Mutations in a nanobody against bacterial peptide deformylase

The target is bacterial peptide deformylase, an enzyme that removes the formyl group from the start of newly made proteins. The chain used here may be one domain of it.

Target sequence: MRGLVVLTIVKYPESVLREKAVPVEKMDKKLDVLINDMADSMYENDGVGLAAPQVGISKQVIVLDIGHGLRSLYNPEIIEKSDEEESMEEGCLSLPEILVHVSRPSRIVVRGRNEYDKLVQVEAEGLLARVLQHEIDHLNGLLIVDFASSVARSFLKSKLKKLEKNL

The binder is a nanobody, numbered sequentially along the chain shown rather than by an antibody scheme.

Starting nanobody sequence: QVQLQESGGGLVQPGGSLRLSCAASGFTSSILAMRWYRQAPGEEREFVAFIEVSSGYTNYADSVKGRFTISRDNGKNTLYLQMNSLKPEDTAVYFCVATVSSLQLSWGQGTQVTVSS

Folding the sequences together gives this model.
Amino acid sequence: MRGLVVLTIVKYPESVLREKAVPVEKMDKKLDVLINDMADSMYENDGVGLAAPQVGISKQVIVLDIGHGLRSLYNPEIIEKSDEEESMEEGCLSLPEILVHVSRPSRIVVRGRNEYDKLVQVEAEGLLARVLQHEIDHLNGLLIVDFASSVARSFLKSKLKKLEKNL
Amino acid sequence: QVQLQESGGGLVQPGGSLRLSCAASGFTSSILAMRWYRQAPGEEREFVAFIEVSSGYTNYADSVKGRFTISRDNGKNTLYLQMNSLKPEDTAVYFCVATVSSLQLSWGQGTQVTVSS
């Protein structure tokens, strides 16, 4: 009987969140275990997406579930972006109690490999496009606070300082 | 912050019907999608049905397709699950869940559905 594994969610300002994640070279059992552990951790934390850097692993792996079941991608790359953008309020498991309005392309195409090691292209809009871009940003060391307006940054300063204190 | 409250659960005979309701309150304009999950004792939570607010797109678990219908009443911020042709294996606690703009889930407390003769 497989026990539940809930990985520790890495929090700002941990350095792994700012690293450029390393590509996965091959599909193997360790990758399978990672994907399952990330999915379990995402669900237990009420998230709709999770990237491997958020669990301390600097690899290009993401999982998500916007309501259609679990999806996973490794080595994802955004290959198309619409000129049209949409602003939405986003949160992040690695930034507790922080919400940021982030403007992003409303439609994208992502290329990557799925959990069956098949190369896939995902044409995404709406919530799927939003979550994919959020998770891929983590693979590039980007956090939602990087997109905050100057006004929003001034309100976030005390919350960010609180997170920076190792209490 | 979004609060969700389920109602409409109960005891029903096999072949019967129930309609679950989920009333949303609080910052309901943040709701992007809604879904139903269920959990039987000793089992993992199971996806049942999904609806995306802006598009109206719906999706269902294979085990309930053709029997269950998810819908929304925009005027009352209420999510529904019409459950027809109920079977003993549909016995579970049913949870209403919302995906909010913060890309996190907000859960209701659940309502018990029991299908037995």

The site on the target is assembled from several pieces. Loops contribute Asp46 to Val48, Asp65 to Gly69, Gly91 to Leu93, Leu99 and Gly126; a strand contributes Met88 to Glu90; and a helix contributes Leu127, Arg130, Val131 and His134. It therefore mixes greasy side chains, charged groups and exposed backbone. Nothing here has been measured in the laboratory: the structures and the effects of every mutation are computed.

In the starting nanobody, Arg35 hydrogen-bonds through its side chain to the backbone of target Ile66, Phe50 lies against Ile66 and His68, and Leu105 pairs backbone to backbone with Asp46 while its side chain covers Val48. This nanobody is the first baseline. Each mutant is built on the current baseline and replaces it only if predicted to be better.

1. The first mutant combines Tyr57Arg in CDR2 with Ser101Asp in CDR3, and the predicted effect is strongly negative. In the baseline, Tyr57 rests on target His68 and Ser101 sits against target Glu89. The mutant's placement on the target is not predicted with confidence, so its new contacts cannot be read. Asp101 would probably put a negative charge near that of Glu89, but the two mutations are not separated. The baseline stands.

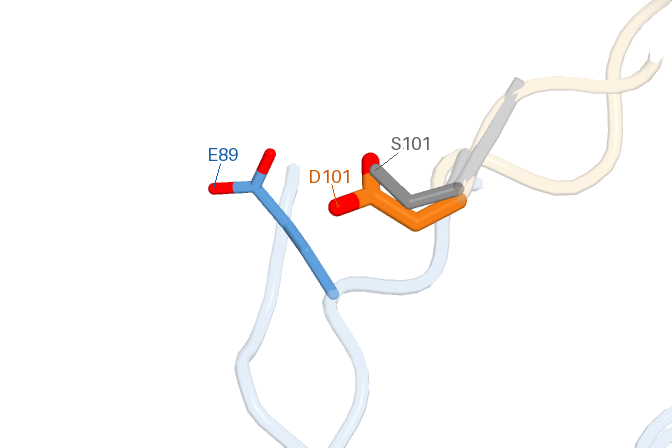
Ser101Asp beside target Glu89, with the old side chain in gray, the new one in orange and the target residue in blue. Here and below, any dashes link polar atoms that lie close in one sampled model; the text counts only contacts that most of the models share.

2. Leu32Gly in CDR1 is paired with Leu105Gln in CDR3; the predicted effect is strongly negative. Leu32 makes only slight contact with target Met88 and Leu127 at this stage, whereas Leu105 covers Val48 and pairs through its backbone with Asp46. Again the model gives no trustworthy placement. A polar Gln probably suits the greasy Val48 less well than Leu does, though the share of each mutation is unknown. The baseline is kept.

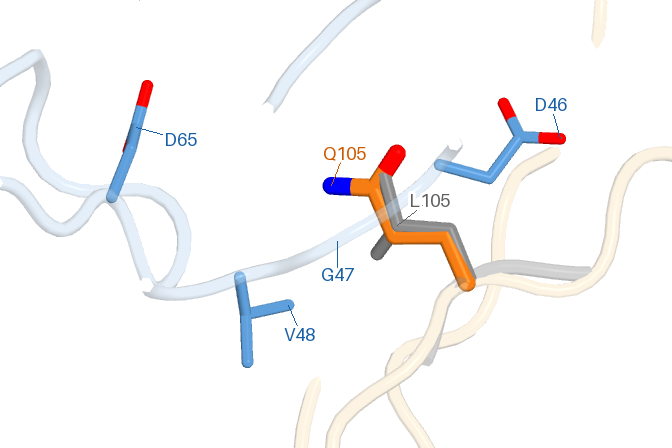
Leu105Gln near target Asp46, Gly47, Val48 and Asp65.

3. This mutant carries Glu52Met in CDR2 and Leu103Glu in CDR3, and once more a strongly negative effect is predicted. Glu52 hardly contacts target Leu127 in the baseline, while Leu103 sits against His134. The mutant has no reliable predicted position on the target. Glu103 replaces a greasy side chain with a charged one, a likely cost, but Glu52Met could also contribute. The baseline does not change.

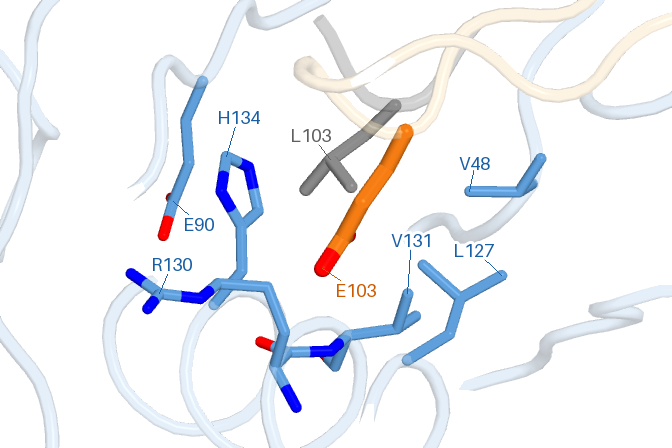
Leu103Glu, laid onto the earlier design's pose, near target Val48, Glu90, Leu127, Arg130, Val131 and His134.

4. Ala33Gly, in CDR1, is tested alone, and its predicted effect is positive. Ala33 has only a slight contact with target Leu127, and Gly33 has no lasting one. The gains are next door: Leu32 now lies firmly against Leu127, and the Arg35 side chain adds a hydrogen bond to the backbone of Asp65. The smaller residue may give its neighbors room to settle. Ala33Gly joins the baseline.

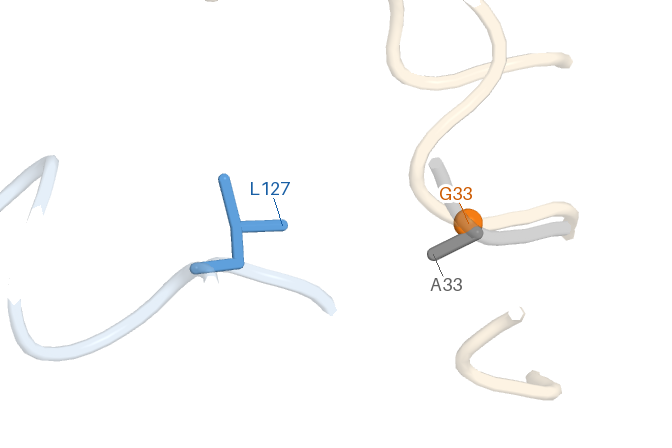
Ala33Gly near target Leu127.

5. Tyr57Asp, in CDR2, is a single mutation with a strongly positive predicted effect. Tyr57 rests on target His68; the shorter Asp57 makes only slight contact with it. Contact alone therefore does not explain the gain. One possible reason is charge, since an acidic side chain can suit the surroundings of a histidine, which may itself carry a positive charge. Tyr57Asp is carried forward with Ala33Gly.

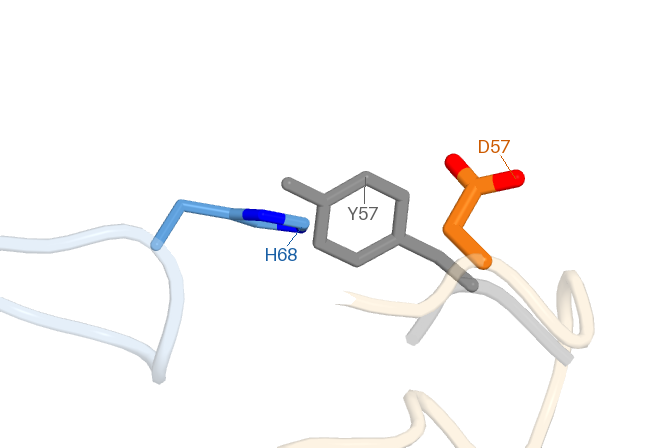
Tyr57Asp near target His68.

6. With Arg35His in CDR1, the predicted effect is negative. In the baseline, the Arg35 side chain hydrogen-bonds to the backbone of both Asp65 and Ile66 in the target. His35 makes neither bond and has only light contact with Ile66 and Gly67. The shorter side chain probably cannot replace what Arg provides. Arg35 stays in the baseline.

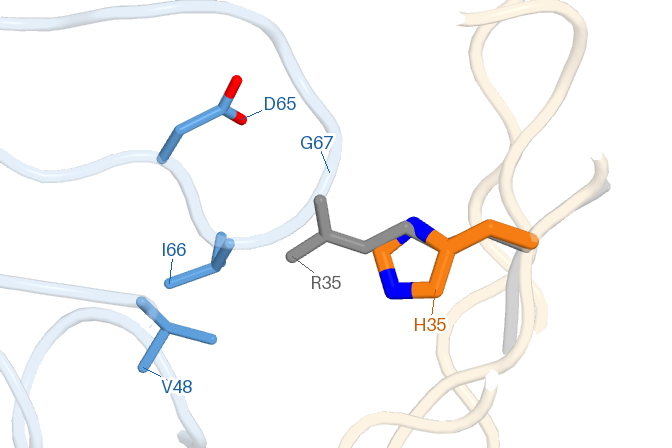
Arg35His near target Val48, Asp65, Ile66 and Gly67.

7. Leu32Asn, also in CDR1, has a negative predicted effect. Leu32 now sits against two greasy target residues, Met88 and Leu127. Asn32 stays against Leu127 but loses Met88. A polar side chain is likely to be a poorer match for this greasy pair. The baseline keeps Leu32.

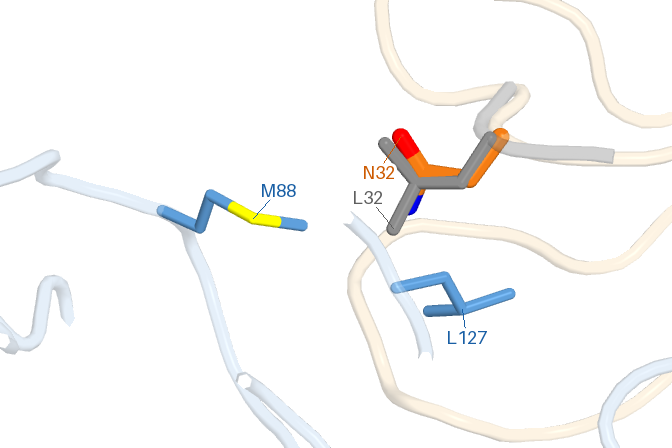
Leu32Asn near target Met88 and Leu127.

8. The next mutant has Arg35Met, and the effect is predicted to be negative. The two hydrogen bonds from Arg35 to the backbone of target Asp65 and Ile66 disappear, and Met35 has no lasting contact with the target. Met is long but uncharged and cannot replace those bonds, which probably accounts for the loss. The baseline remains as it was.

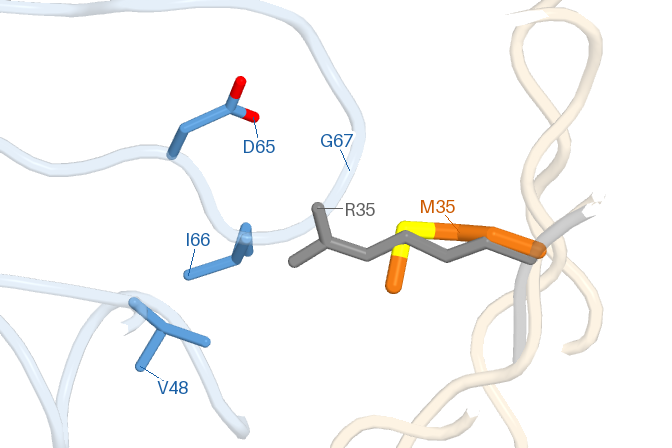
Arg35Met near target Val48, Asp65, Ile66 and Gly67.

9. Phe50Trp, in CDR2, exchanges one aromatic residue for a larger one; the predicted effect is strongly negative. Phe50 lies against target Ile66, Gly67 and His68 in the baseline. With Trp50 the model finds no placement it can trust, so there are no new contacts to compare. The extra bulk may not fit here. Phe50 is retained.

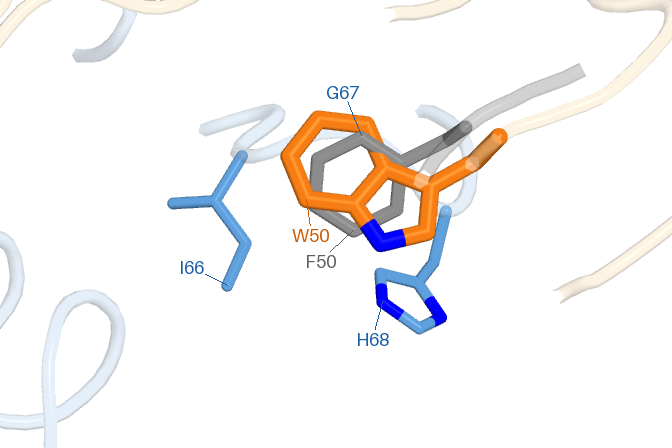
Phe50Trp near target Ile66, Gly67 and His68.

10. Arg35Tyr in CDR1 comes together with Thr99Ser in CDR3, and the predicted effect is negative. Tyr35 keeps a side-chain hydrogen bond to the backbone of target Ile66 and lies against Ile66 and Gly67, but the bond to Asp65 is lost. Thr99 has light contacts with Val48, Ile66 and Leu127; Ser99 loses the one with Ile66. The missing Asp65 bond may matter most, though the pair does not prove it. Neither mutation is adopted.

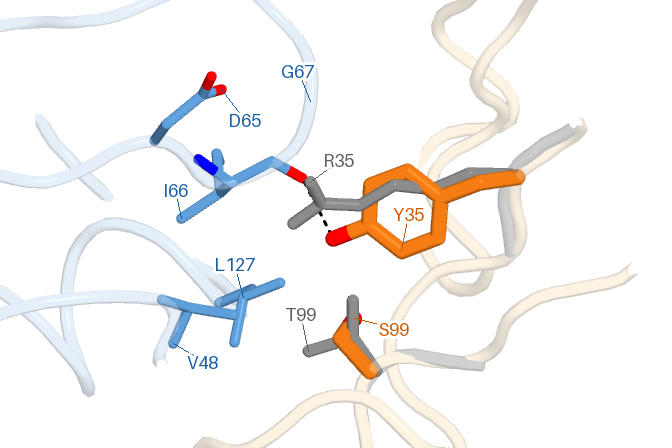
Arg35Tyr and Thr99Ser near target Val48, Asp65, Ile66, Gly67 and Leu127.

11. Gln104Arg, in CDR3, has a roughly neutral predicted effect. Gln104 lies against target Leu93, and so does Arg104. The preserved contact is consistent with the small change, and the added positive charge brings no evident benefit. The baseline keeps Gln104.

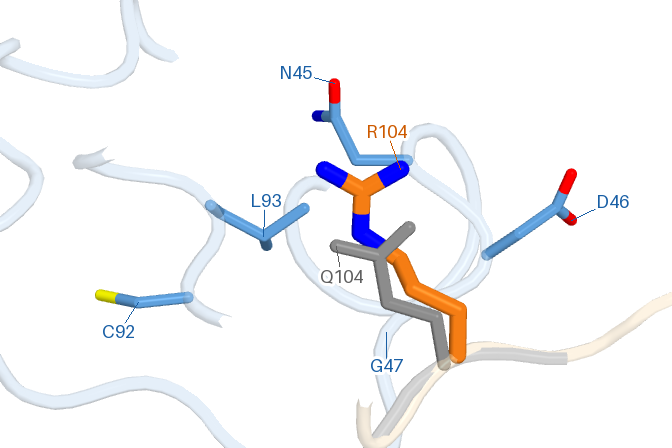
Gln104Arg near target Asn45, Asp46, Gly47, Cys92 and Leu93.

12. Leu32Gly, now without a partner, has a negative predicted effect. Leu32 covers target Met88 and Leu127, while Gly32 only grazes Leu127. Removing the side chain removes most of this greasy contact, the likely reason for the loss. Leu32 remains in the baseline.

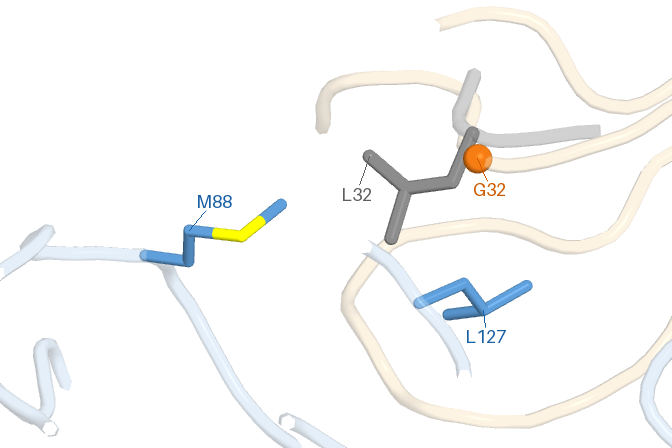
Leu32Gly near target Met88 and Leu127.

13. For Leu32Ile, a strongly negative effect is predicted. Yet Ile32 lies against the same two target residues as Leu32, Met88 and Leu127. The contacts do not explain the result. Since the two side chains are equally large and both greasy, the difference in their branching may be what counts. The baseline is unchanged.

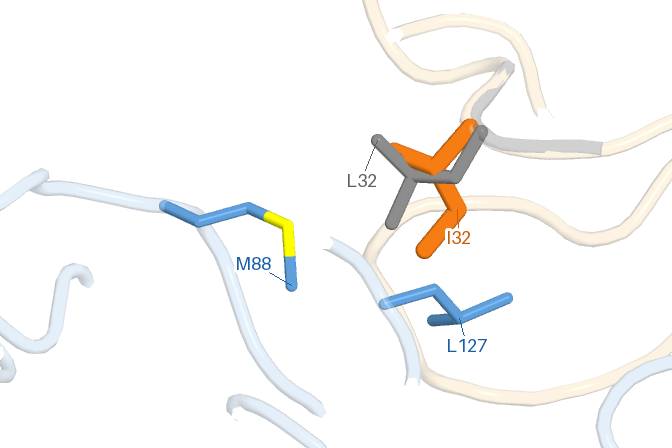
Leu32Ile near target Met88 and Leu127.

14. Met34Asn in CDR1 and Val100Leu in CDR3 are made together, and the predicted effect is positive. Neither position has a lasting contact with the target, before or after. The benefit may be indirect, through the nanobody's own shape, but the contacts do not show it, nor which mutation matters. Both enter the baseline, alongside Ala33Gly and Tyr57Asp.

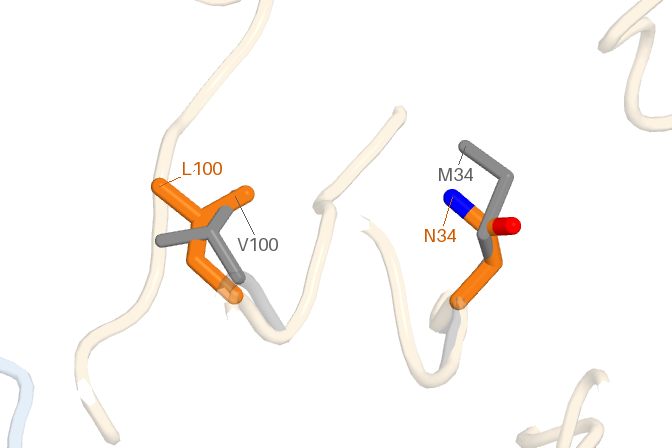
Met34Asn and Val100Leu, with no target residue close enough to be drawn.

15. Two CDR3 mutations, Ser102Asn and Leu105Asn, give a strongly negative predicted effect. Asn102 keeps its backbone pairing with target Gly91 and gains contact with Leu99. Asn105 keeps its backbone pairing with Asp46 but loses Val48. Elsewhere, side-chain hydrogen bonds to the target backbone vanish: Arg35 to Asp65, Asn59 to Gly67 and Ser101 to Glu89. Polar Asn105 is probably a poor partner for Val48, but the mutations are not separated. The baseline holds.

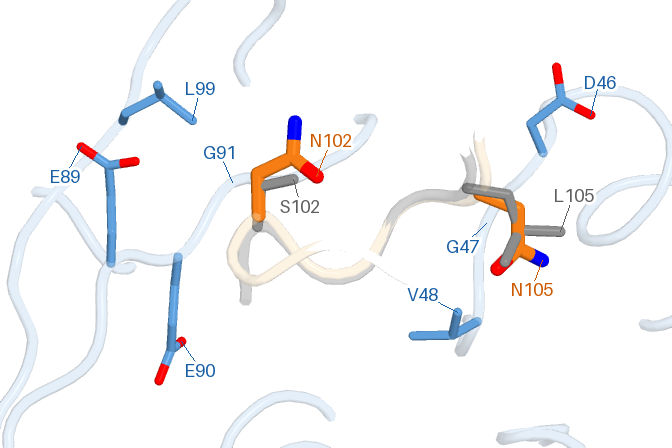
Ser102Asn and Leu105Asn near target Asp46, Gly47, Val48, Glu89, Glu90, Gly91 and Leu99.

16. Gln104Arg is tried again, on the newer baseline, and the predicted effect is again about neutral. Arg104 still lies against target Leu93, and its side chain now also hydrogen-bonds to the backbone of Asn45. That extra bond brings no clear predicted gain, and the contacts do not say why. Gln104 stays.

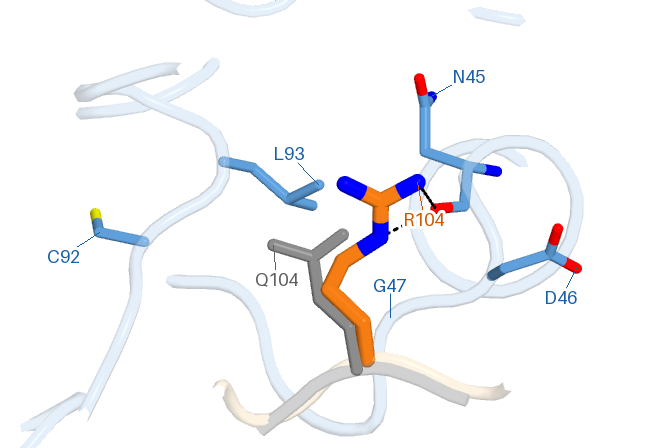
Gln104Arg on the newer baseline, near target Asn45, Asp46, Gly47, Cys92 and Leu93.

17. Gln104Met produces little predicted change either way. Met104 keeps the contact with target Leu93 and adds one with Asp46. A greasy side chain gains little from an acidic neighbor, which may be why the extra contact does not help. The baseline keeps Gln104.

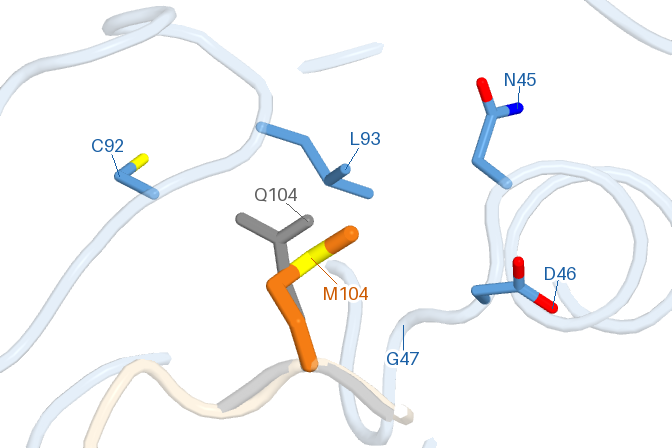
Gln104Met near target Asn45, Asp46, Gly47, Cys92 and Leu93.

The best design is therefore the baseline set by mutant 14, with Ala33Gly, Met34Asn, Tyr57Asp and Val100Leu. Its predicted improvement over the starting nanobody is large.

Final nanobody sequence: QVQLQESGGGLVQPGGSLRLSCAASGFTSSILGNRWYRQAPGEEREFVAFIEVSSGDTNYADSVKGRFTISRDNGKNTLYLQMNSLKPEDTAVYFCVATLSSLQLSWGQGTQVTVSS

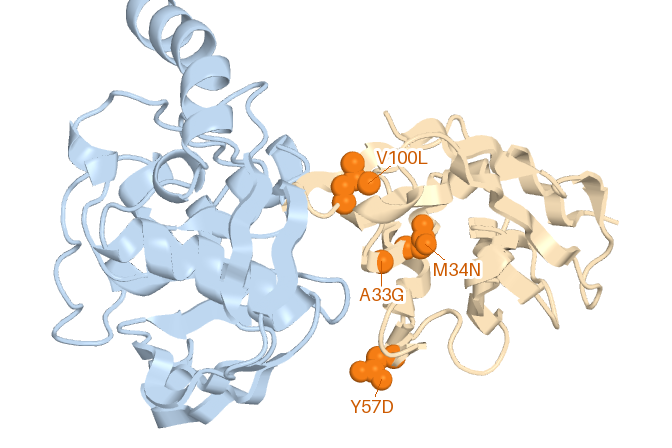
The whole final complex, with the target in pale blue, the nanobody in pale orange and the side chains that differ from the start as orange spheres.

What this target wants from a binder, according to the predictions, is a greasy core surrounded by well-placed polar contacts. At position 32, Leu is favored against Met88 and Leu127: Asn, Gly and even Ile are all predicted to be worse. At position 35, Arg is favored for its reach to the backbone around Asp65; His and Met do worse alone, as does Tyr alongside Thr99Ser. At position 50, Phe suits Ile66, Gly67 and His68, and the larger Trp is best avoided.

In CDR3, Leu103 against Val48 and His134 and Leu105 against Val48 both appear to want greasy side chains. The evidence is less firm, because the polar or charged replacements were tested only in pairs. Ser101 and Ser102 also merit caution: their bonds to Glu89 and Gly91 are part of the final interface, and both pairs that alter them are predicted to do badly.

Small or acidic residues can help at the edges. Gly33 and Asp57 each have a positive predicted effect alone, while Asn34 and Leu100 are supported only as a pair. Position 104 tolerates Gln, Arg or Met, so it offers freedom but little expected gain. More contact is not a reliable guide by itself: Asp57 touches the target less than Tyr57 and is predicted to be much better, while Ile32 keeps the contacts of Leu32 and is predicted to be much worse.